# Reviewing a nanobody against an Hsp90 ATPase activator homologue

The target was an Activator of Hsp90 ATPase homologue 1/2-like C-terminal domain-containing protein from Nitrososphaeraceae, possibly just one domain of it. Its site combined a helical stretch with neighbouring strands and loops.

Target sequence: MIDKDYDIIKKDIVINASVDKVFSALIDPEQLTQWFPNVATIEPRVGGKIFFRFSKEVTKEKKAHDVIGTIINIIPNKELSHTWNFTTKPDYSKETIVTWRLDQIDKDKTKLTLVHSGFTNADRLQYDEHNEGWDWYVKRLENFVETDVNGSNE

Starting binder, a 119-residue nanobody: QVQLVESGGGLVQAGGSLRLSCGASGTTFEPPTMGWYRQASGKQRELVASITYFGKTNYADSVKGRFTISRDNAKNTVYLQMNSLKPEDTAVYYCKAIFFGGFSKTEYWGQGTQVTVSS

In silico complex, binder last:
Amino acid sequence: MIDKDYDIIKKDIVINASVDKVFSALIDPEQLTQWFPNVATIEPRVGGKIFFRFSKEVTKEKKAHDVIGTIINIIPNKELSHTWNFTTKPDYSKETIVTWRLDQIDKDKTKLTLVHSGFTNADRLQYDEHNEGWDWYVKRLENFVETDVNGSNE
Amino acid sequence: QVQLVESGGGLVQAGGSLRLSCGASGTTFEPPTMGWYRQASGKQRELVASITYFGKTNYADSVKGRFTISRDNAKNTVYLQMNSLKPEDTAVYYCKAIFFGGFSKTEYWGQGTQVTVSS
Repeated sequence: MIDKDYDIIKKDIVINASVDKVFSALIDPEQLTQWFPNVATIEPRVGGKIFFRFSKEVTKEKKAHDVIGTIINIIPNKELSHTWNFTTKPDYSKETIVTWRLDQIDKDKTKLTLVHSGFTNADRLQYDEHNEGWDWYVKRLENFVETDVNGSNE
Repeated sequence: QVQLVESGGGLVQAGGSLRLSCGASGTTFEPPTMGWYRQASGKQRELVASITYFGKTNYADSVKGRFTISRDNAKNTVYLQMNSLKPEDTAVYYCKAIFFGGFSKTEYWGQGTQVTVSS
């Protein structure tokens, strides 16, 4: 039996924006908070720390969900890789890794590849929620960089 | 607590029109997807129309060209314009909203509003 990418989430999308605009949206806290977490801090270097806060005012815990991470690799306009640990969700694995890779198709088109790895067989709920959640957040990133990289919505 | 409140249902003659509204309250987050489902007496609940935050729509074949879904993201409100209504459109219409709060998926349903199309 071949079990390729069984515990890996992979998303590919073509974004109609330059690679520098897409990469900036991944590392600039002021841009991050427009499509991704509600609060973001990031030290953009290998070993740098990431803190993301996702507010869920809707119902259950009535508390924010926090993610911490450490940057493993950062290559401007090409790659960002970091650890991913939800400190406020006790059943989630603490050893997953998110990798963002950008490939320039042309000056105004970028292929974005997201890989989220390190899930174990016990992480089925975490995997399923992230698989669907990444569809949502990657579409938000696409919309953000295609419609308003210069400020207000057009 | 998130609440979905439907309005706009009622009795209408065949060929008529109705406009349903559904507002999401109890949240400042925008739902990624909102939609309308319907359930006729003795049948299973079926999708009528859905719309994503960014405006991508999906329709059941039976309503294409007659029904139009739209949303106002600032108000977290979804609308269903129903034109050229037929007796077979008679059903309870339910609003649905899907939220992601930091990768946690939650689905909410309204209580439903009756649409009755008389011949």

Structures and changes in binding were all computed rather than measured. Numbering runs sequentially along each chain, without an antibody scheme. Every swap was made in the binder, on the incumbent, meaning the best design so far.

## 1. G101→S and F103→M

In CDR3, G101 had no stable contact, while F103 lay against target F36, F54, W84, F86, H130, G133, W134 and Y137. With both swaps, the predicted interaction strengthened greatly, and this variant became the incumbent.

S101 hydrogen-bonded to the target's S55 backbone, and M103 kept the largely aromatic pocket, apart from F54 and F86. Binder F100 gained target Y137, while binder E107 and Y108 formed hydrogen bonds with target K60 and V58. A new polar anchor and a flexible pocket residue may together have seated the loop better.

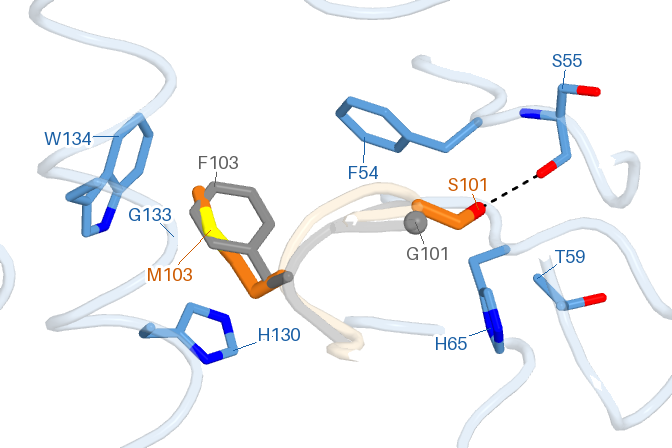
G101→S and F103→M near target S55, H130 and W134, with old side chains gray, new ones orange and target residues blue. Throughout, dashed lines are the polar contacts of just the one model drawn; only those that persist from model to model count as bonds in the text.

## 2. P32→L and Y108→W

P32 in CDR1 rested on target W136. Y108 in CDR3 hydrogen-bonded to the target's V58 backbone and leaned on K60. This variant underperformed the incumbent in predicted binding.

The pose moved, L32 only grazed target V58, and W108 only grazed V58 and T59. Binder F29 lost target N38, S55 and E57. Added bulk or the missing tyrosine hydroxyl could have unseated the binder.

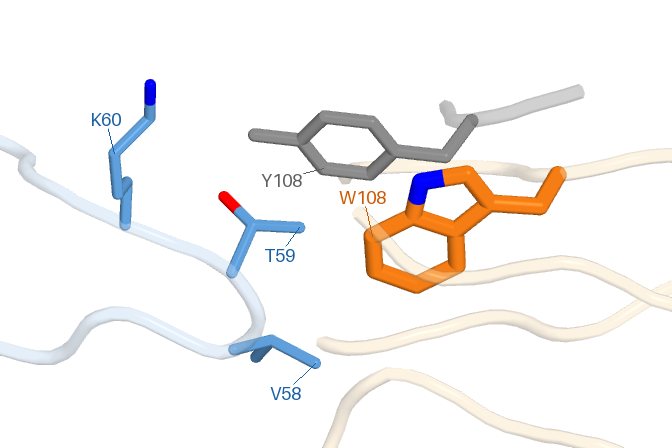
Y108→W beside target V58, T59 and K60.

## 3. F100→W and M103→F

F100 in CDR3 covered target E132, G133, W136 and Y137, and M103 filled the aromatic pocket. The variant's predicted affinity came out behind the incumbent's.

W100 lost target Y137, while F103 added F86. The larger indole perhaps fitted the helix less well, though these small contact changes did not clearly explain the result.

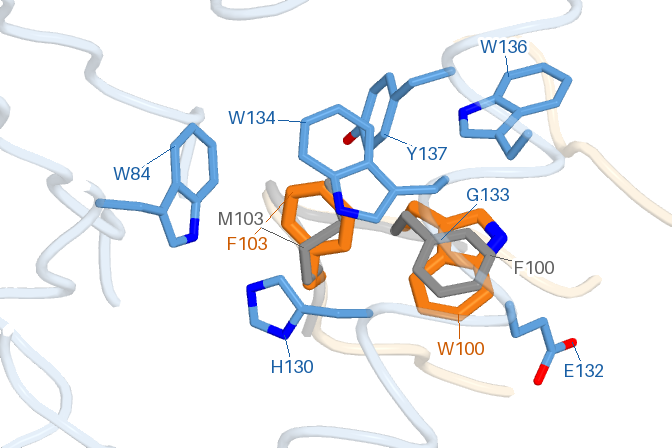
F100→W and M103→F among target W84, G133, W136 and Y137.

## 4. F29→V and S101→G

F29 in CDR1 spanned target N38, S55, E57 and V58, and S101 bonded to the S55 backbone. Once both were swapped, the modelled interaction weakened.

V29 reached only target V58, G101 made glancing contacts, and binder Y108 lost target K60. Both smaller residues probably loosened the hold on this target loop.

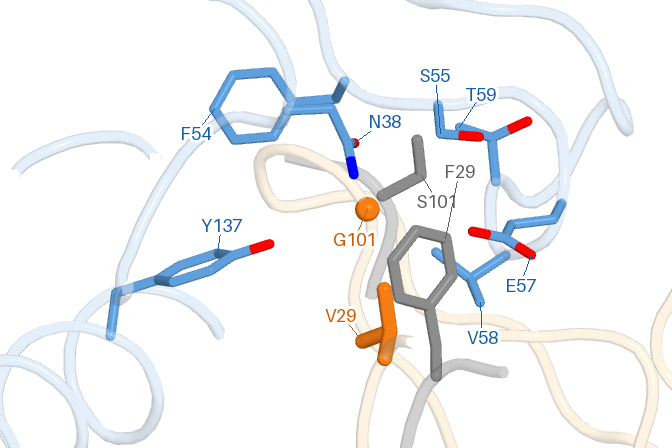
F29→V and S101→G near target N38, S55, E57 and V58.

## 5. F100→L and Y108→I

F100 lay along the target helix, and Y108 held target V58 and K60. The variant fell far short of the incumbent in predicted binding.

L100 kept target W136 and Y137 but lost E132 and G133, and I108 merely touched V58. Binder F29 and M103 also lost contacts. Branched aliphatic groups apparently could not replace a flat ring and a hydrogen-bond donor.

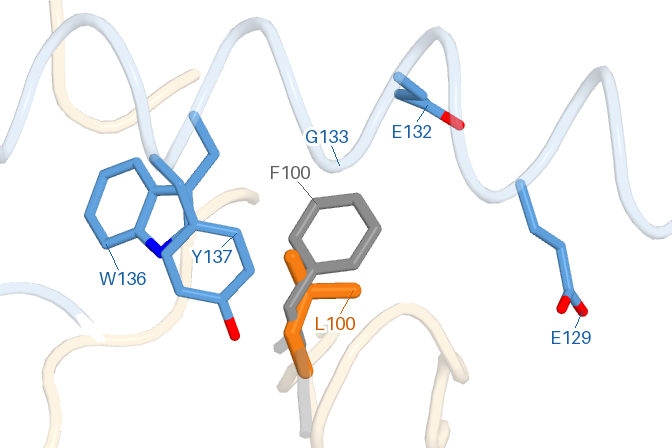
F100→L against target E132, G133, W136 and Y137.

## 6. F100→H and S104→N

F100 covered the helix, while S104 in CDR3 touched target H65 and hydrogen-bonded to K89. Predicted affinity came out far behind the incumbent's.

No reliable pose emerged, leaving no contacts to interpret. A polar imidazole may have suited the patch around target W136 poorly, but N104 could also have been responsible.

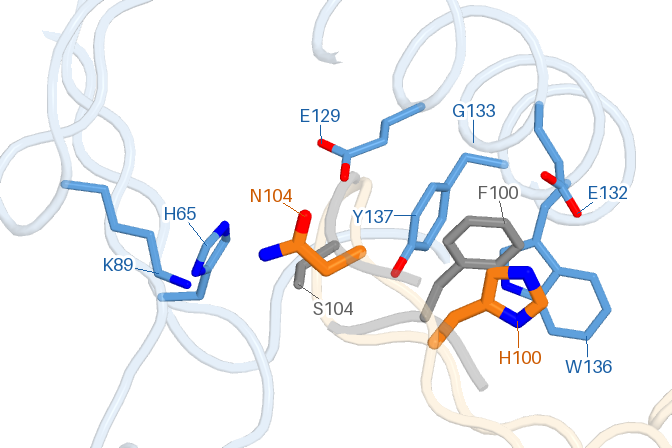
F100→H and S104→N near target H65, K89, W136 and Y137.

## 7. F54→I and Y108→R

Binder F54 in CDR2 lay on target W136, K139, R140 and N143, and Y108 held target V58 and K60. With these swaps, the predicted interaction weakened sharply.

I54 found no lasting partner, R108 only brushed target V58, and binder F29 and M103 lost contacts. Isoleucine probably lacked the ring's reach, and arginine may have been unwelcome near target K60.

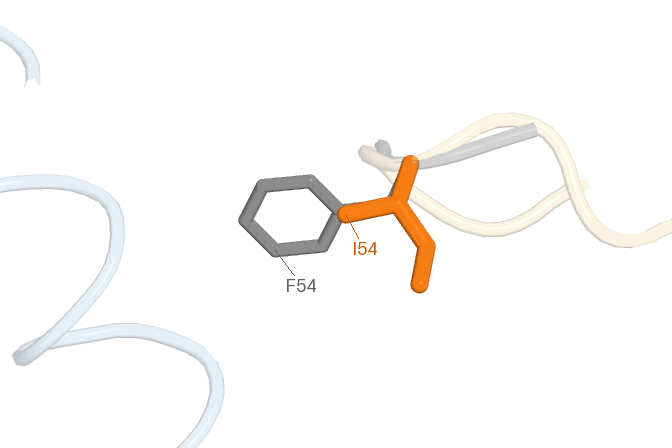
Binder F54→I, with the earlier binder overlaid on the variant's pose and no target residues drawn.

## 8. F99→W and Y108→N

Both CDR3 residues met target V58, F99 by packing and Y108 through a hydrogen bond. This variant greatly underperformed the incumbent in modelled binding.

The binder repositioned. W99 now met target W136, which binder P32, Y53 and F54 all lost, and N108 had no stable contact. Altering two neighbours of target V58 plausibly removed a restraint on orientation.

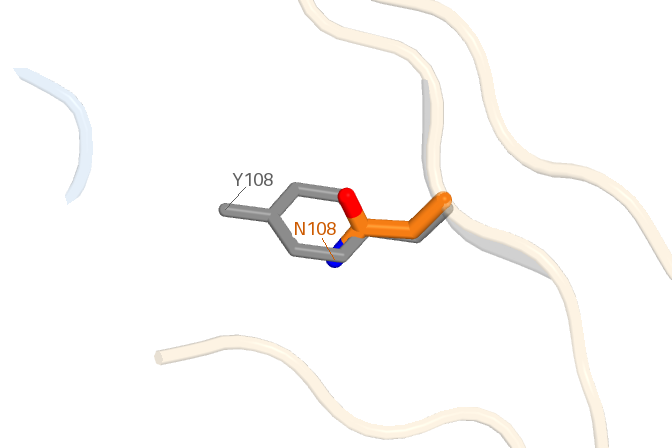
Y108→N, with the earlier binder overlaid on the variant's pose and no target residues drawn.

## 9. F99→L and M103→F

F99 touched target V58, and M103 occupied the aromatic pocket. The variant's predicted affinity trailed the incumbent's by a wide margin.

L99 kept target V58, F103 added F86 and E129, and binder S101 gained target T59. However, binder F29 lost target E57, F100 lost Y137, and E107 lost its backbone bond to K60. The swapped residues' own contacts did not explain the drop, so CDR3 may have been subtly reshaped.

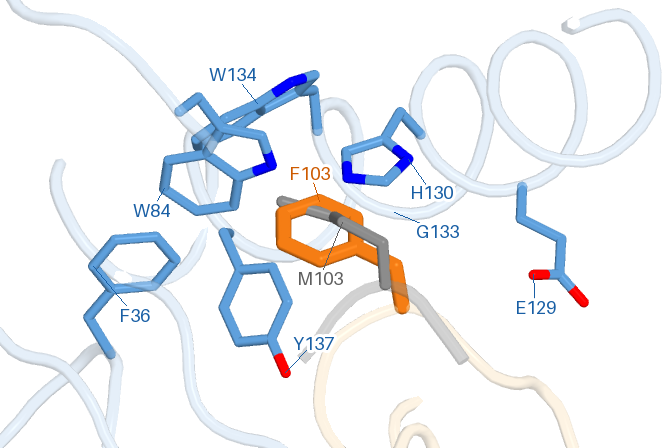
M103→F among target F36, W84, H130, W134 and Y137.

## 10. F29→P and F100→Y

F29 lay across the target loop around E57, and F100 covered the helix. Once both swaps were in, the computed interaction weakened greatly.

The complex could not be modelled with confidence. Proline might have distorted CDR1, and the added hydroxyl might have displaced the ring at binder position 100.

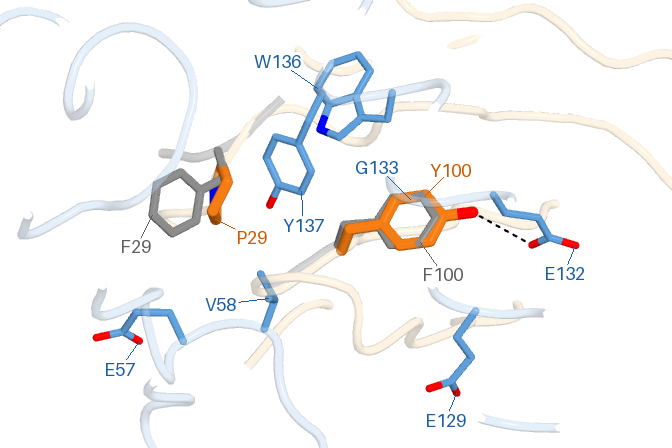
F29→P and F100→Y near target E57, V58, E132 and W136.

## 11. Y53→E and M103→S

Y53 in CDR2 rested on target W136, and M103 reached into the pocket. This variant fell well below the incumbent in predicted binding.

No dependable pose was found. A charge beside target W136 and a short polar group in an aromatic pocket would both be expected to sacrifice hydrophobic burial.

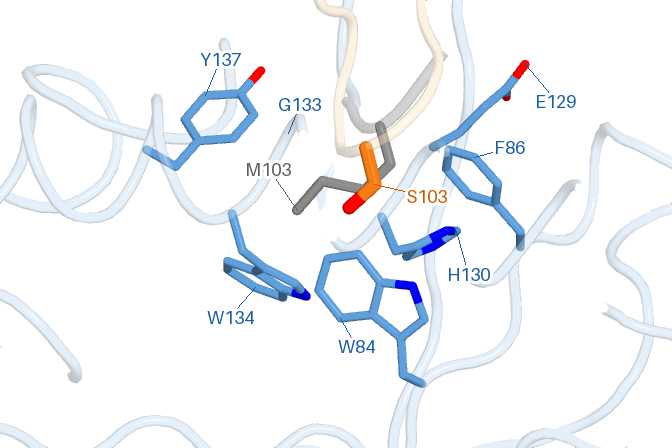
M103→S near target W84, F86, W134 and Y137.

## 12. T27→D and S101→G

T27 in CDR1 touched and hydrogen-bonded to target E57, and S101 bonded to the target's S55 backbone. Predicted affinity came out far behind the incumbent's.

D27 had no steady partner, G101 only skimmed the target, and binder F29 lost target N38, S55 and E57. Binder F100 did gain a backbone bond to target Y137. Repulsion between D27 and target E57 may have compounded the loss of the serine anchor.

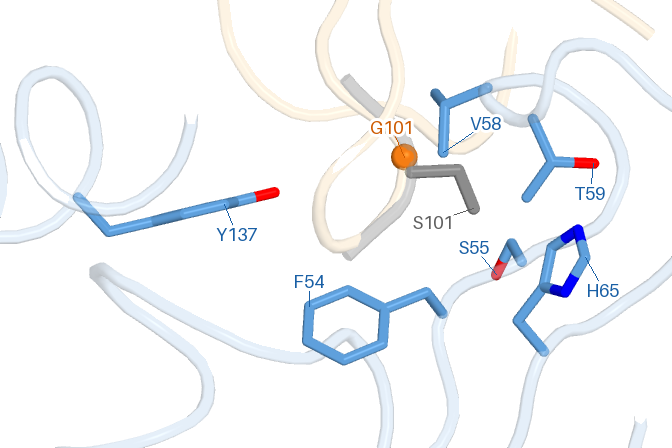
S101→G near target F54, S55, V58 and T59.

## 13. F100→I and G102→R

F100 covered the helix, and the backbone of G102 in CDR3 hydrogen-bonded to target Y137. With both swapped, the predicted interaction weakened markedly.

The pose was too uncertain to read. Arginine probably needed room that this turn lacked, and isoleucine offered no flat face to the helix.

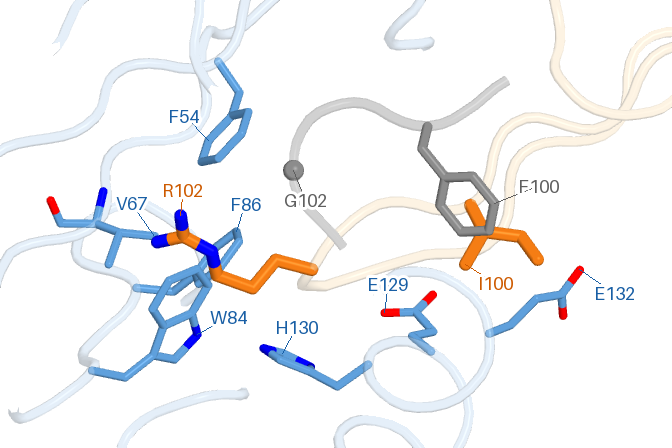
F100→I and G102→R overlaid on the earlier design's pose, near target F54, W84, F86 and H130.

## 14. F100→Y and S101→T

F100 spanned target E132, G133, W136 and Y137, and S101 bonded to the S55 backbone. The variant underperformed the incumbent by far in predicted binding.

Y100 hydrogen-bonded to target E132 and kept G133, but left W136 and Y137. T101 touched target F54, T59 and H65 without the S55 bond. Binder F29, F54 and M103 each lost a partner. The new hydrogen bond seemingly could not repay these losses.

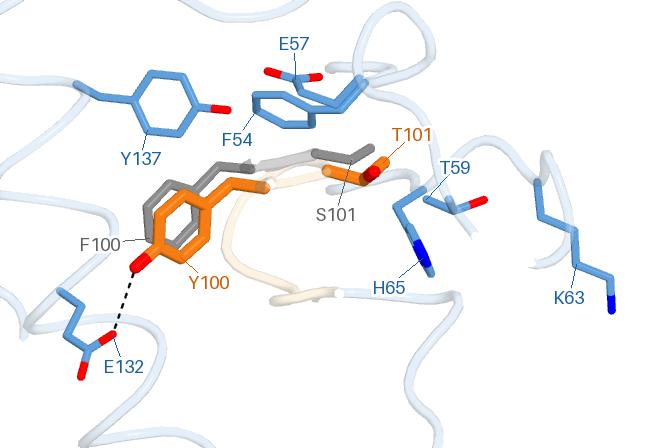
F100→Y and S101→T near target F54, T59, H65 and E132.

## 15. F54→L and F100→L

Binder F54 in CDR2 and F100 in CDR3 both lay against target W136 and its helical neighbours. The variant's computed affinity ended far behind the incumbent's.

No trustworthy pose resulted. Leucine preserved hydrophobicity, so ring shape and size probably mattered at one or both positions.

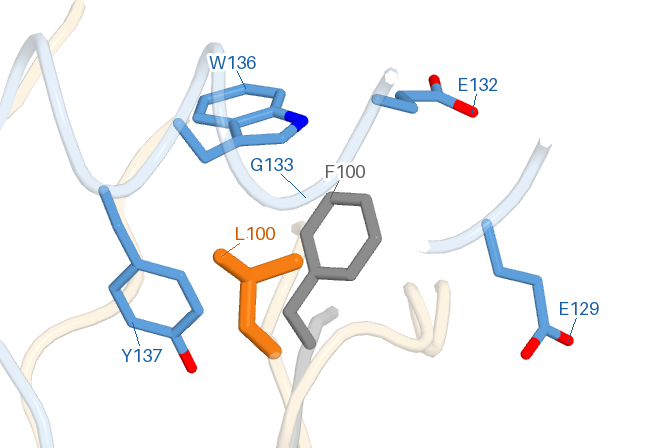
F100→L beside target E132, G133, W136 and Y137.

## 16. M103→F and S104→V

M103 filled the pocket, while S104 touched target H65 and hydrogen-bonded to K89. With these swaps, the predicted interaction stayed about the same, and the incumbent was retained.

F103 added target F86, and V104 packed against H65 and K89 without the hydrogen bond. Binder K105 gained a backbone bond to target E129 but lost packing with E132, and binder F29 lost target N38. Gains and losses may have cancelled.

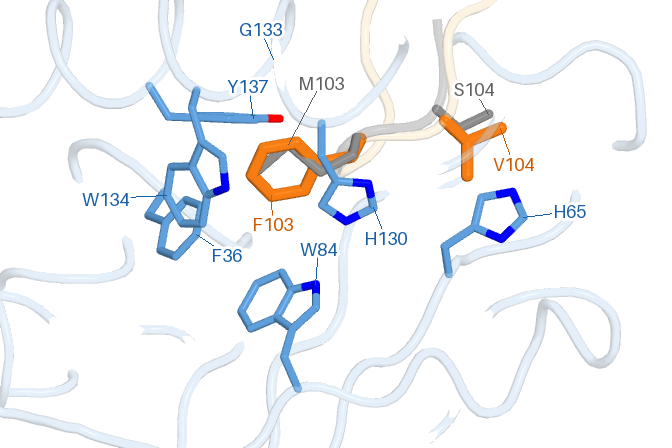
M103→F and S104→V among target F36, H65, W84 and W134.

## 17. P32→A and S104→V

P32 rested on target W136, and S104 met target H65 and K89. This variant outperformed the incumbent in predicted binding and replaced it.

A32 kept target W136, and V104 nestled against H65, F86 and K89. Binder Q1 gained a hydrogen bond to target K62, and binder F100 and K105 gained backbone bonds to target Y137 and E129, though K105 lost packing with E132. Valine plausibly suited the pocket's rim, while alanine may have relaxed CDR1. Neither swap was tested alone.

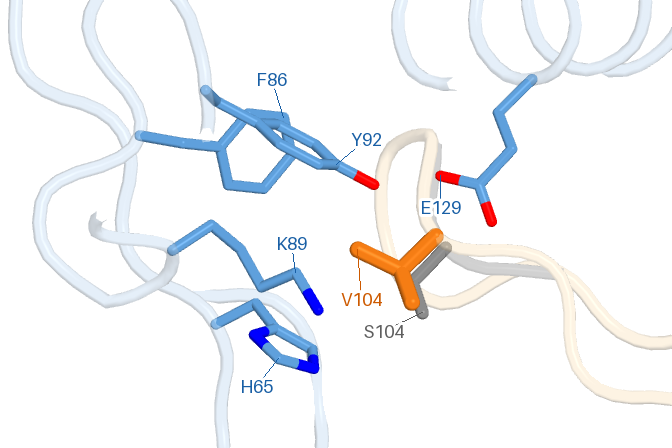
S104→V beside target H65, F86 and K89.

## What the predictions favored

The best design carried P32→A, G101→S, F103→M and S104→V. It was predicted to bind far better than the start, with a moderately confident interface.

Final sequence: QVQLVESGGGLVQAGGSLRLSCGASGTTFEPATMGWYRQASGKQRELVASITYFGKTNYADSVKGRFTISRDNAKNTVYLQMNSLKPEDTAVYYCKAIFFSGMVKTEYWGQGTQVTVSS

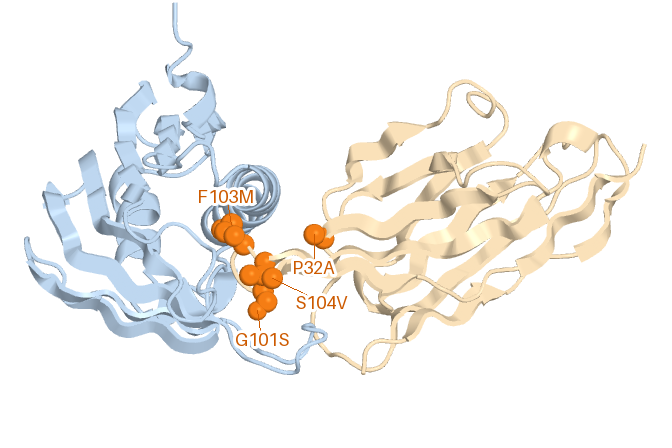
The final complex, with the target pale blue, the binder pale orange and side chains that differ from the start as orange spheres.

Because swaps came in pairs, each positional preference remained an inference. Against the target helix, the predictions favored phenylalanine at binder 100, aromatics at binder 53 and 54, and a small residue at binder 32, all around target W136. The aromatic pocket called for a sizeable hydrophobe at binder 103. Methionine featured in the best design, though phenylalanine was tolerated in a variant with V104. Beside it, glycine at 102 and valine at 104 were favored.

Along the target loop from S55 to K60, the predictions favored binder F29 and F99 for packing, with T27, S101 and Y108 for hydrogen bonds. Every variant that replaced binder F100, S101 or Y108 fared worse. The modelled results also argued against trading interface rings for aliphatic groups outside the pocket, placing an acid near target E57 or W136, crowding binder 102, or putting a small polar residue in the pocket.